Shaping a minibinder against a fungal DJ-1/PfpI protein

How does a small protein cover exposed aromatic and aliphatic side chains without leaving the polar groups among them short of hydrogen bonds? That is the problem posed by this site on a DJ-1/PfpI domain-containing protein from Sordariomycetes. Every complex described here is a computed model, and every binding outcome is a prediction rather than a measurement.

Target sequence: MASSPALPKKLRIAVLMEAVQATDIMGIDILNGLRNPPPEMADGLAALGPAMAEVGATLAKYQDDMIDIEWFYVASSLEPAHFFLSFKWLPNCTYETCPRDLDIVILGGNMPTWRPAEADRFIKEAFPKTRFWLTTCTGSVWLASAGVLDGKQATTNRAFRPVAKLLHPNVEWVDQRWVVQEKLWEGEGGTGEVWLAAGAIAGFDMIAQFCLQKFNPDHLRDLSFMGLDYYPERAMGQYYEQ

Starting binder: DEKKTLRTEFGEIILNKVAYDFLKENYDSLNAADPDFIEILQKNGITDPEDIAKVAFVVFYGKQYGMLLEFD

The two are predicted to dock like this:
Amino acid sequence: MASSPALPKKLRIAVLMEAVQATDIMGIDILNGLRNPPPEMADGLAALGPAMAEVGATLAKYQDDMIDIEWFYVASSLEPAHFFLSFKWLPNCTYETCPRDLDIVILGGNMPTWRPAEADRFIKEAFPKTRFWLTTCTGSVWLASAGVLDGKQATTNRAFRPVAKLLHPNVEWVDQRWVVQEKLWEGEGGTGEVWLAAGAIAGFDMIAQFCLQKFNPDHLRDLSFMGLDYYPERAMGQYYEQ
Amino acid sequence: DEKKTLRTEFGEIILNKVAYDFLKENYDSLNAADPDFIEILQKNGITDPEDIAKVAFVVFYGKQYGMLLEFD
Repeated sequence: MASSPALPKKLRIAVLMEAVQATDIMGIDILNGLRNPPPEMADGLAALGPAMAEVGATLAKYQDDMIDIEWFYVASSLEPAHFFLSFKWLPNCTYETCPRDLDIVILGGNMPTWRPAEADRFIKEAFPKTRFWLTTCTGSVWLASAGVLDGKQATTNRAFRPVAKLLHPNVEWVDQRWVVQEKLWEGEGGTGEVWLAAGAIAGFDMIAQFCLQKFNPDHLRDLSFMGLDYYPERAMGQYYEQ
Repeated sequence: DEKKTLRTEFGEIILNKVAYDFLKENYDSLNAADPDFIEILQKNGITDPEDIAKVAFVVFYGKQYGMLLEFD
């Protein structure tokens, strides 16, 4: 058991975004930038001219780095759900039906009064079975309420950090843009990670750094980050100070 | 131990009556980023950490996003 296994090429990822601020989960587009393109798009690029042939060459350069993603957009039911700012989205599974043995779970922040009991059960059951957990804003408070952060360092939205300390005194709440902690994982190698970010932009920067560590950084730079006009060397980084 | 329901455009929030009445009377003047915010609530009889958290989230989201609140 000398090394942790690499992530599979086909990832299963859940996004808990019911009653969540939409900006908290924007980092999903970083991951989508690593996906295999649809075959008809890849085949047609060269026919559109020299500029598009160059895009096709870049896609071919990273063919062996491309991933596939099965997304689980999770809510209390399959009826249209809300982001916090009232626009709706269509769930494709429920907390009851979502697999527990995933590669990644992404959580945005919600209000405590919007915490369905089924979501707490999902988190408790999935936390040991899912290798990587990424939270933004008060999403870390949601994890703490499910009991899975006791004894760990965490962070949350800076305005709510004093409240998080009051609610969950067995969690060490620190003032950082994000925190990374090891966790037990029931899969091969036995070790996973939980990444907890403060505000929405810190969450985006954190997910970018997660991807730089777990995937080919040149693939990310040439396709995903390029498509987002994102320059990680210009981001603030993990700490508020300097 | 008496509970009240605060209606928001996002959903319902169940609060202790003391917390509900305090929020109804003081919402416009409260600031969740005030370093004394928790002490202010505690001095006004709001001591249950869950009620404190609910009041903090209502004040933060209501003022940051203009969330409509319906008392009574």

The target's loops present Phe84, Leu85 and Met111 along with polar Gln21 and Asn157, while its helices supply Trp114, Phe160, Val163, Leu166 and Leu167. Each variant of the 72-residue binder is compared with the parent, the best design so far, and replacements always refer to the binder.

1. K54S leaves the modelled interface essentially unchanged. In helix 3, Lys54 only grazes target Thr113, whereas serine hydrogen-bonds to it. The new bond may merely repay the cost of displacing water, and the starting design remains the parent.

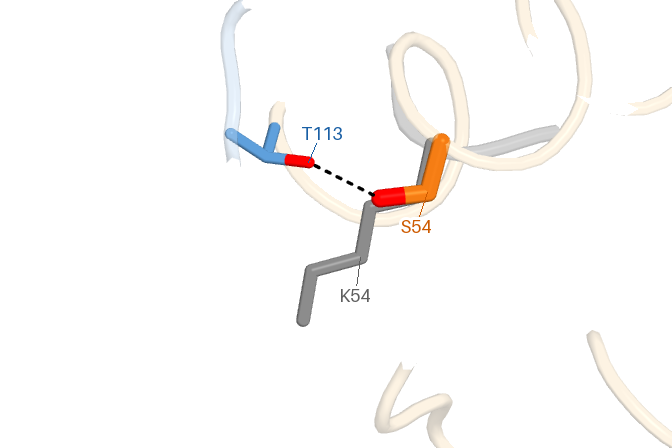
K54S beside target Thr113, with the old side chain gray, the new one orange and the target blue. Only one of the repeated predictions is pictured each time, with dashes for its possible hydrogen bonds; a bond that most other predictions lack is treated as absent in the text.

2. Pairing E9D with K54S again makes little difference. Ser54 repeats its bond to target Thr113, and loop residue 9 goes from no lasting contact to brushing target Leu85. Neither replacement is kept.

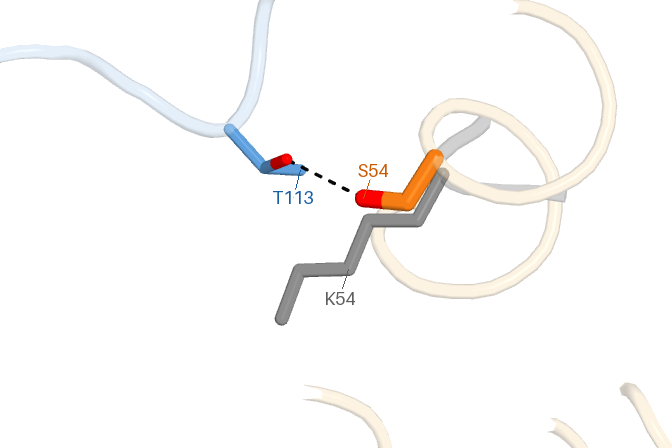
K54S in the paired variant, with target Thr113.

3. With E9D, E50N and Y61K, the modelled interface improves. In helix 3, Tyr61 rests on target Phe84; lysine instead hydrogen-bonds to target Gln21 and lies against Phe160, plausibly suiting this mixed surface with its polar tip and hydrocarbon stem. Asp9 and Asn50 make only glancing contacts, but binder Phe10 gains target His82 and Phe83, and binder Glu12 forms a backbone hydrogen bond with target Trp114. No replacement can be credited alone, and all three enter the parent.

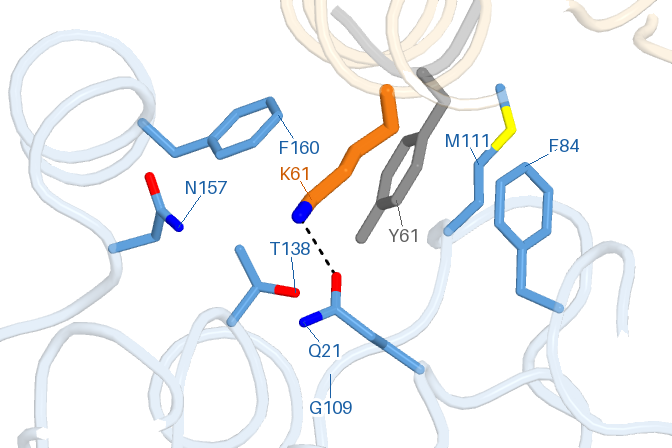
Y61K among target residues including Gln21, Phe84 and Phe160.

4. Q42S and A53G make the modelled interface deteriorate sharply. Ser42 in helix 2 gives up a faint touch on target Leu166, and Gly53 lacks the methyl group that meets target Leu167. Glycine may also loosen helix 3. The parent stays.

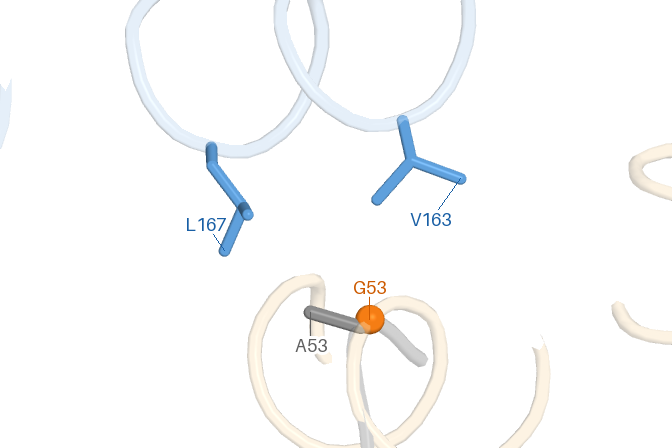
A53G with target Val163 and Leu167.

5. After D9E and N31S, the modelled interface deteriorates. Loop residue 31 has no stable contact in either form. The longer Glu9 settles against target Leu85, but binder Phe10 loses target His82 and Phe83, and binder Lys61 loses target Phe160. One added contact seems to cost more useful ones, and the variant is dropped.

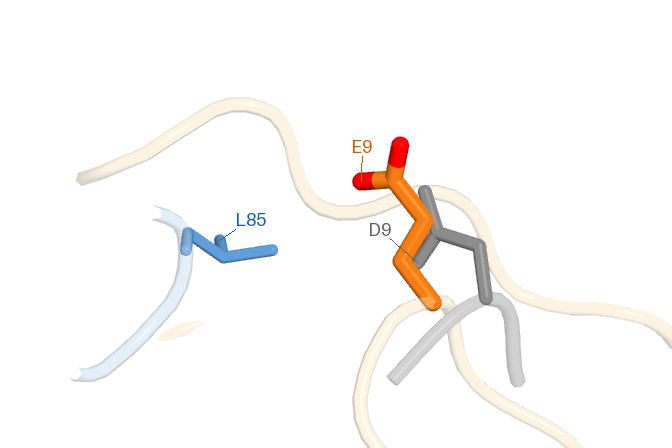
D9E next to target Leu85.

6. F10L, I13M and A53M bring a large deterioration. The loop ring of Phe10 touches target Ala19, His82, Phe83, Phe84, Leu85 and Trp114; leucine no longer reaches Ala19, His82 or Phe83. Met13 in strand 2 keeps target Met111 but loses Thr113 and Trp114. Met53 covers more surface than alanine, apparently without compensating, so the parent stands.

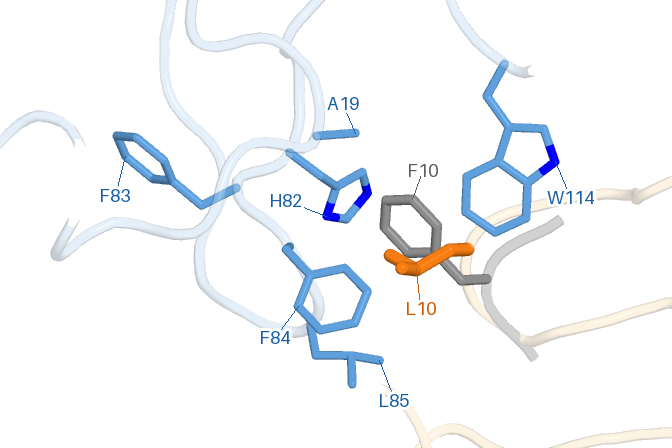
F10L amid target Ala19, His82, Phe83, Phe84, Leu85 and Trp114.

7. When D9M accompanies F10W, the modelled interface deteriorates markedly. Met9 leans on target Leu85, but Trp10 retains only target Phe84 and Leu85, and the backbone bond from binder Glu12 to target Trp114 disappears. The larger ring probably cannot sit where phenylalanine does. Both replacements are discarded.

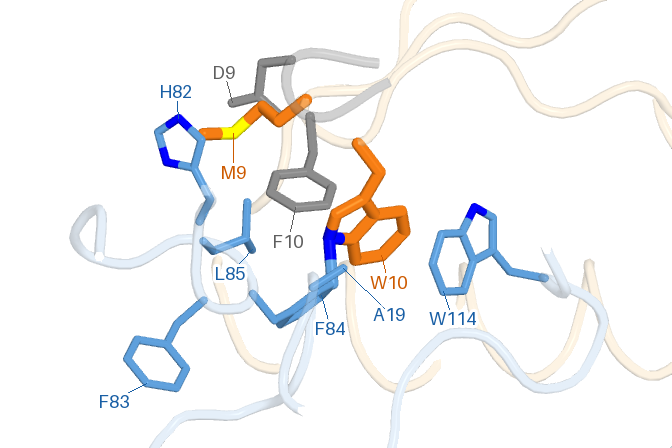
F10W and D9M with target residues including Phe84, Leu85 and Trp114.

8. T8L, P49F and F57V cause a severe deterioration and are not retained. In the parent, Thr8 skims target Trp114, Pro49 meets target Leu166 and Leu167, and Phe57 nestles among target Phe84, Met111, Trp114 and Phe160. Disturbed packing along helix 3 is a reasonable guess, but the variant cannot be placed reliably, so there are no new contacts to explain the result.

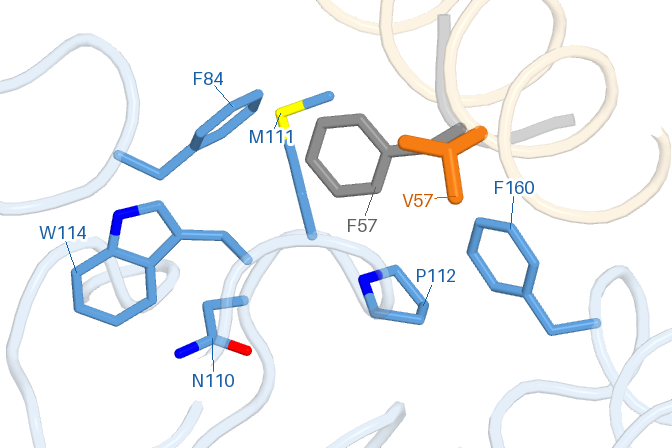
F57V with target residues including Phe84, Met111, Trp114 and Phe160.

9. With A56H alone, the modelled interface improves. Alanine in helix 3 reaches just target Phe160; histidine lies against target Ala159, Phe160 and Val163 and hydrogen-bonds to the Ala159 backbone. Its ring likely helps by covering nonpolar surface while satisfying a polar group. Binder residues 60 and 61 lose target Phe160 as binder Ala53 gains it. His56 joins the parent.

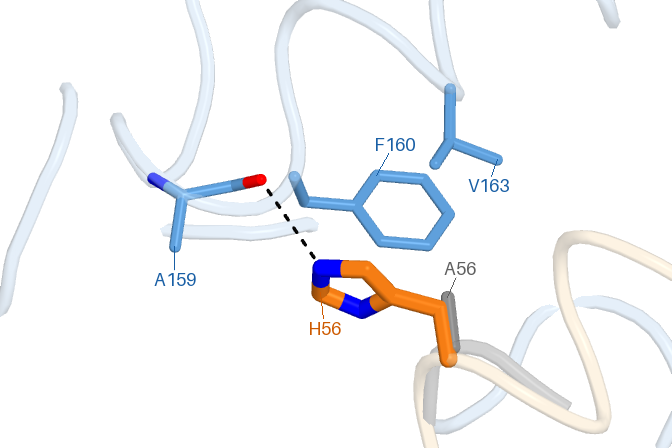
A56H with target Ala159, Phe160 and Val163.

10. F60M together with Y65F improves the modelled interface. Both sit in helix 3: Met60 keeps target Asn157 but leaves Ala159, while Phe65 stays against target Gln21 and Phe84, giving up Leu85 and the hydrogen bond to Gln21. Binder Lys61 picks up target Phe84. These changes, mostly losses, do not readily explain the gain. Both replacements are carried forward.

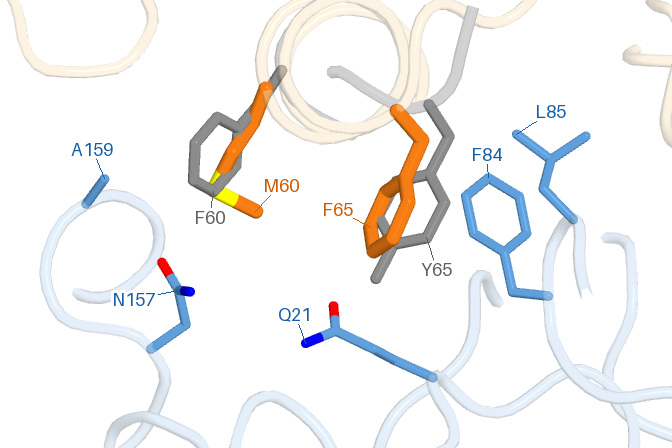
Y65F and F60M with target Gln21, Phe84, Leu85, Asn157 and Ala159.

11. Under F10M, E12Y and A53V, the modelled interface deteriorates greatly. No trustworthy arrangement of the complex emerges, leaving the cause uncertain. The replacements remove the Phe10 ring, alter the strand residue bonded to target Trp114, and add bulk facing target Phe160 and Leu167. The parent is unchanged.

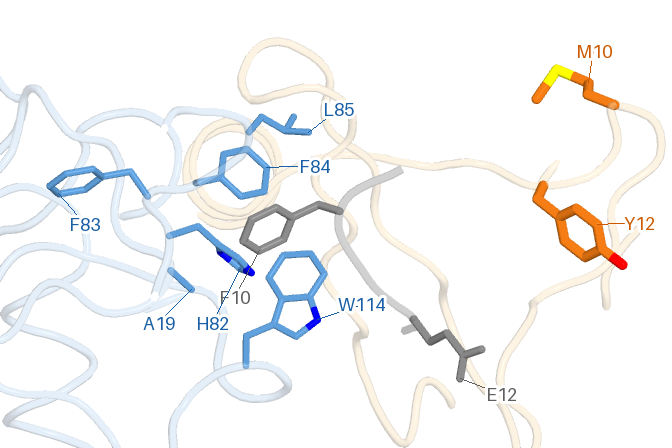
F10M and E12Y laid onto the parent's pose, with target residues including Phe84 and Trp114.

12. Combining I38M with F57Y makes the modelled interface deteriorate. Met38 in helix 2 adds target Leu166 to its existing partners, Pro162 and Val163, while Tyr57 keeps target Asn110 and Met111 but loses Phe84. A hydroxyl may be unwelcome in these largely nonpolar surroundings, although methionine could share the blame. Neither is adopted.

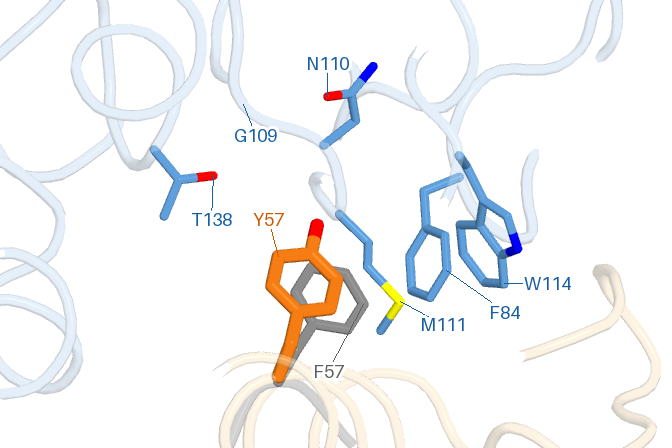
F57Y among target residues including Phe84, Asn110 and Met111.

13. I38E on its own leads to deterioration. Glutamate still meets target Pro162 but trades Val163 for Leu166. Holding a charge against this hydrophobic patch is probably costly, and the parent keeps isoleucine.

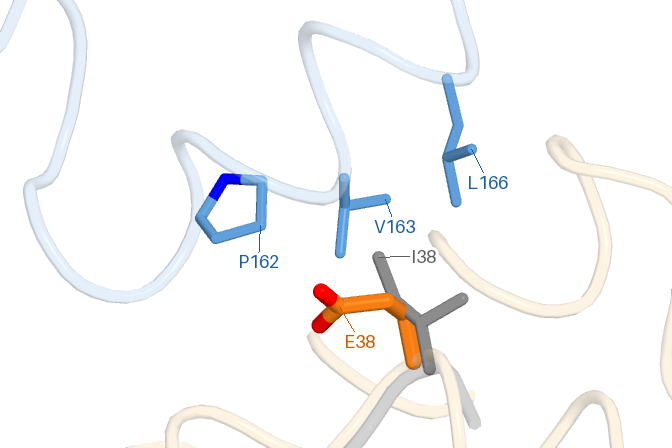
I38E facing target Pro162, Val163 and Leu166.

14. With N50E, A53V and Q64E, the modelled interface deteriorates steeply. Glu50 meets target Thr113, Val53 adds target Pro112, Thr113 and Val163, and Glu64 loses a marginal contact with target Gln21. Meanwhile, binder Phe10, Pro49 and Ile52 lose target His82, Leu166 and Val163, respectively. Branched valine may nudge helix 3 out of place, though the added charges could also matter. The variant is set aside.

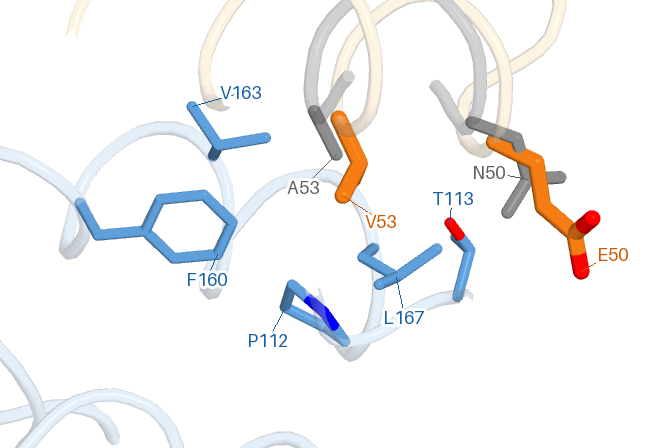
A53V and N50E with target Pro112, Thr113, Phe160, Val163 and Leu167.

15. A33L, F57L and M60Q leave the modelled interface about level. Loop residue Leu33 firms up a contact with target Ala159, and Gln60 hydrogen-bonds to target Asn157, where methionine simply rests. Leu57 keeps target Met111 while exchanging Phe84 and Asn110 for Pro112 and Phe160. Gains and losses may cancel, and the parent is retained.

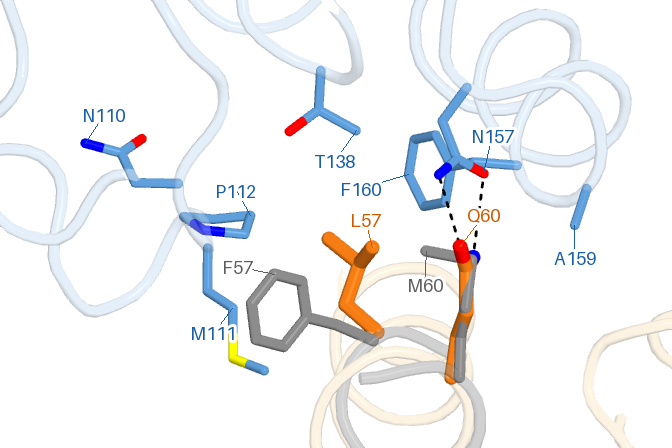
F57L and M60Q with target residues including Met111, Asn157 and Phe160.

The best design overall is variant 10, carrying E9D, E50N, A56H, F60M, Y61K and Y65F. Its interface is confidently modelled and predicted to be far better than that of the starting binder.

Final binder: DEKKTLRTDFGEIILNKVAYDFLKENYDSLNAADPDFIEILQKNGITDPNDIAKVHFVVMKGKQFGMLLEFD

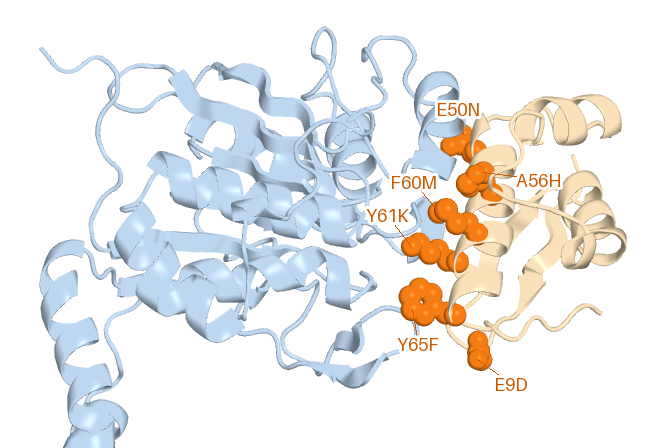
The final complex, with the target pale blue, the binder pale orange and side chains that differ from the start as orange spheres.

For this target, the predictions favor closely fitted hydrophobic side chains with well-placed hydrogen bonds. Outside helix 3, they favor phenylalanine at binder position 10 against target His82 through Leu85, a backbone bond from position 12 to target Trp114, and isoleucine at 38 against target Pro162 and Val163. Within that helix, Pro49, Ile52 and a small Ala53 cover the target's helical patch, and position 57 suits a nonpolar residue, phenylalanine or possibly leucine. His56 and Lys61 combine packing with hydrogen bonds to target Ala159 and Gln21, respectively, while position 60 appears tolerant and 65 can do without a hydroxyl.

The predictions disfavor a negative charge at 38 and, on evidence from combined replacements only, exchanging Phe10 or making Ala53 larger or smaller. Above all, they caution against adding a contact at the expense of packing already in place.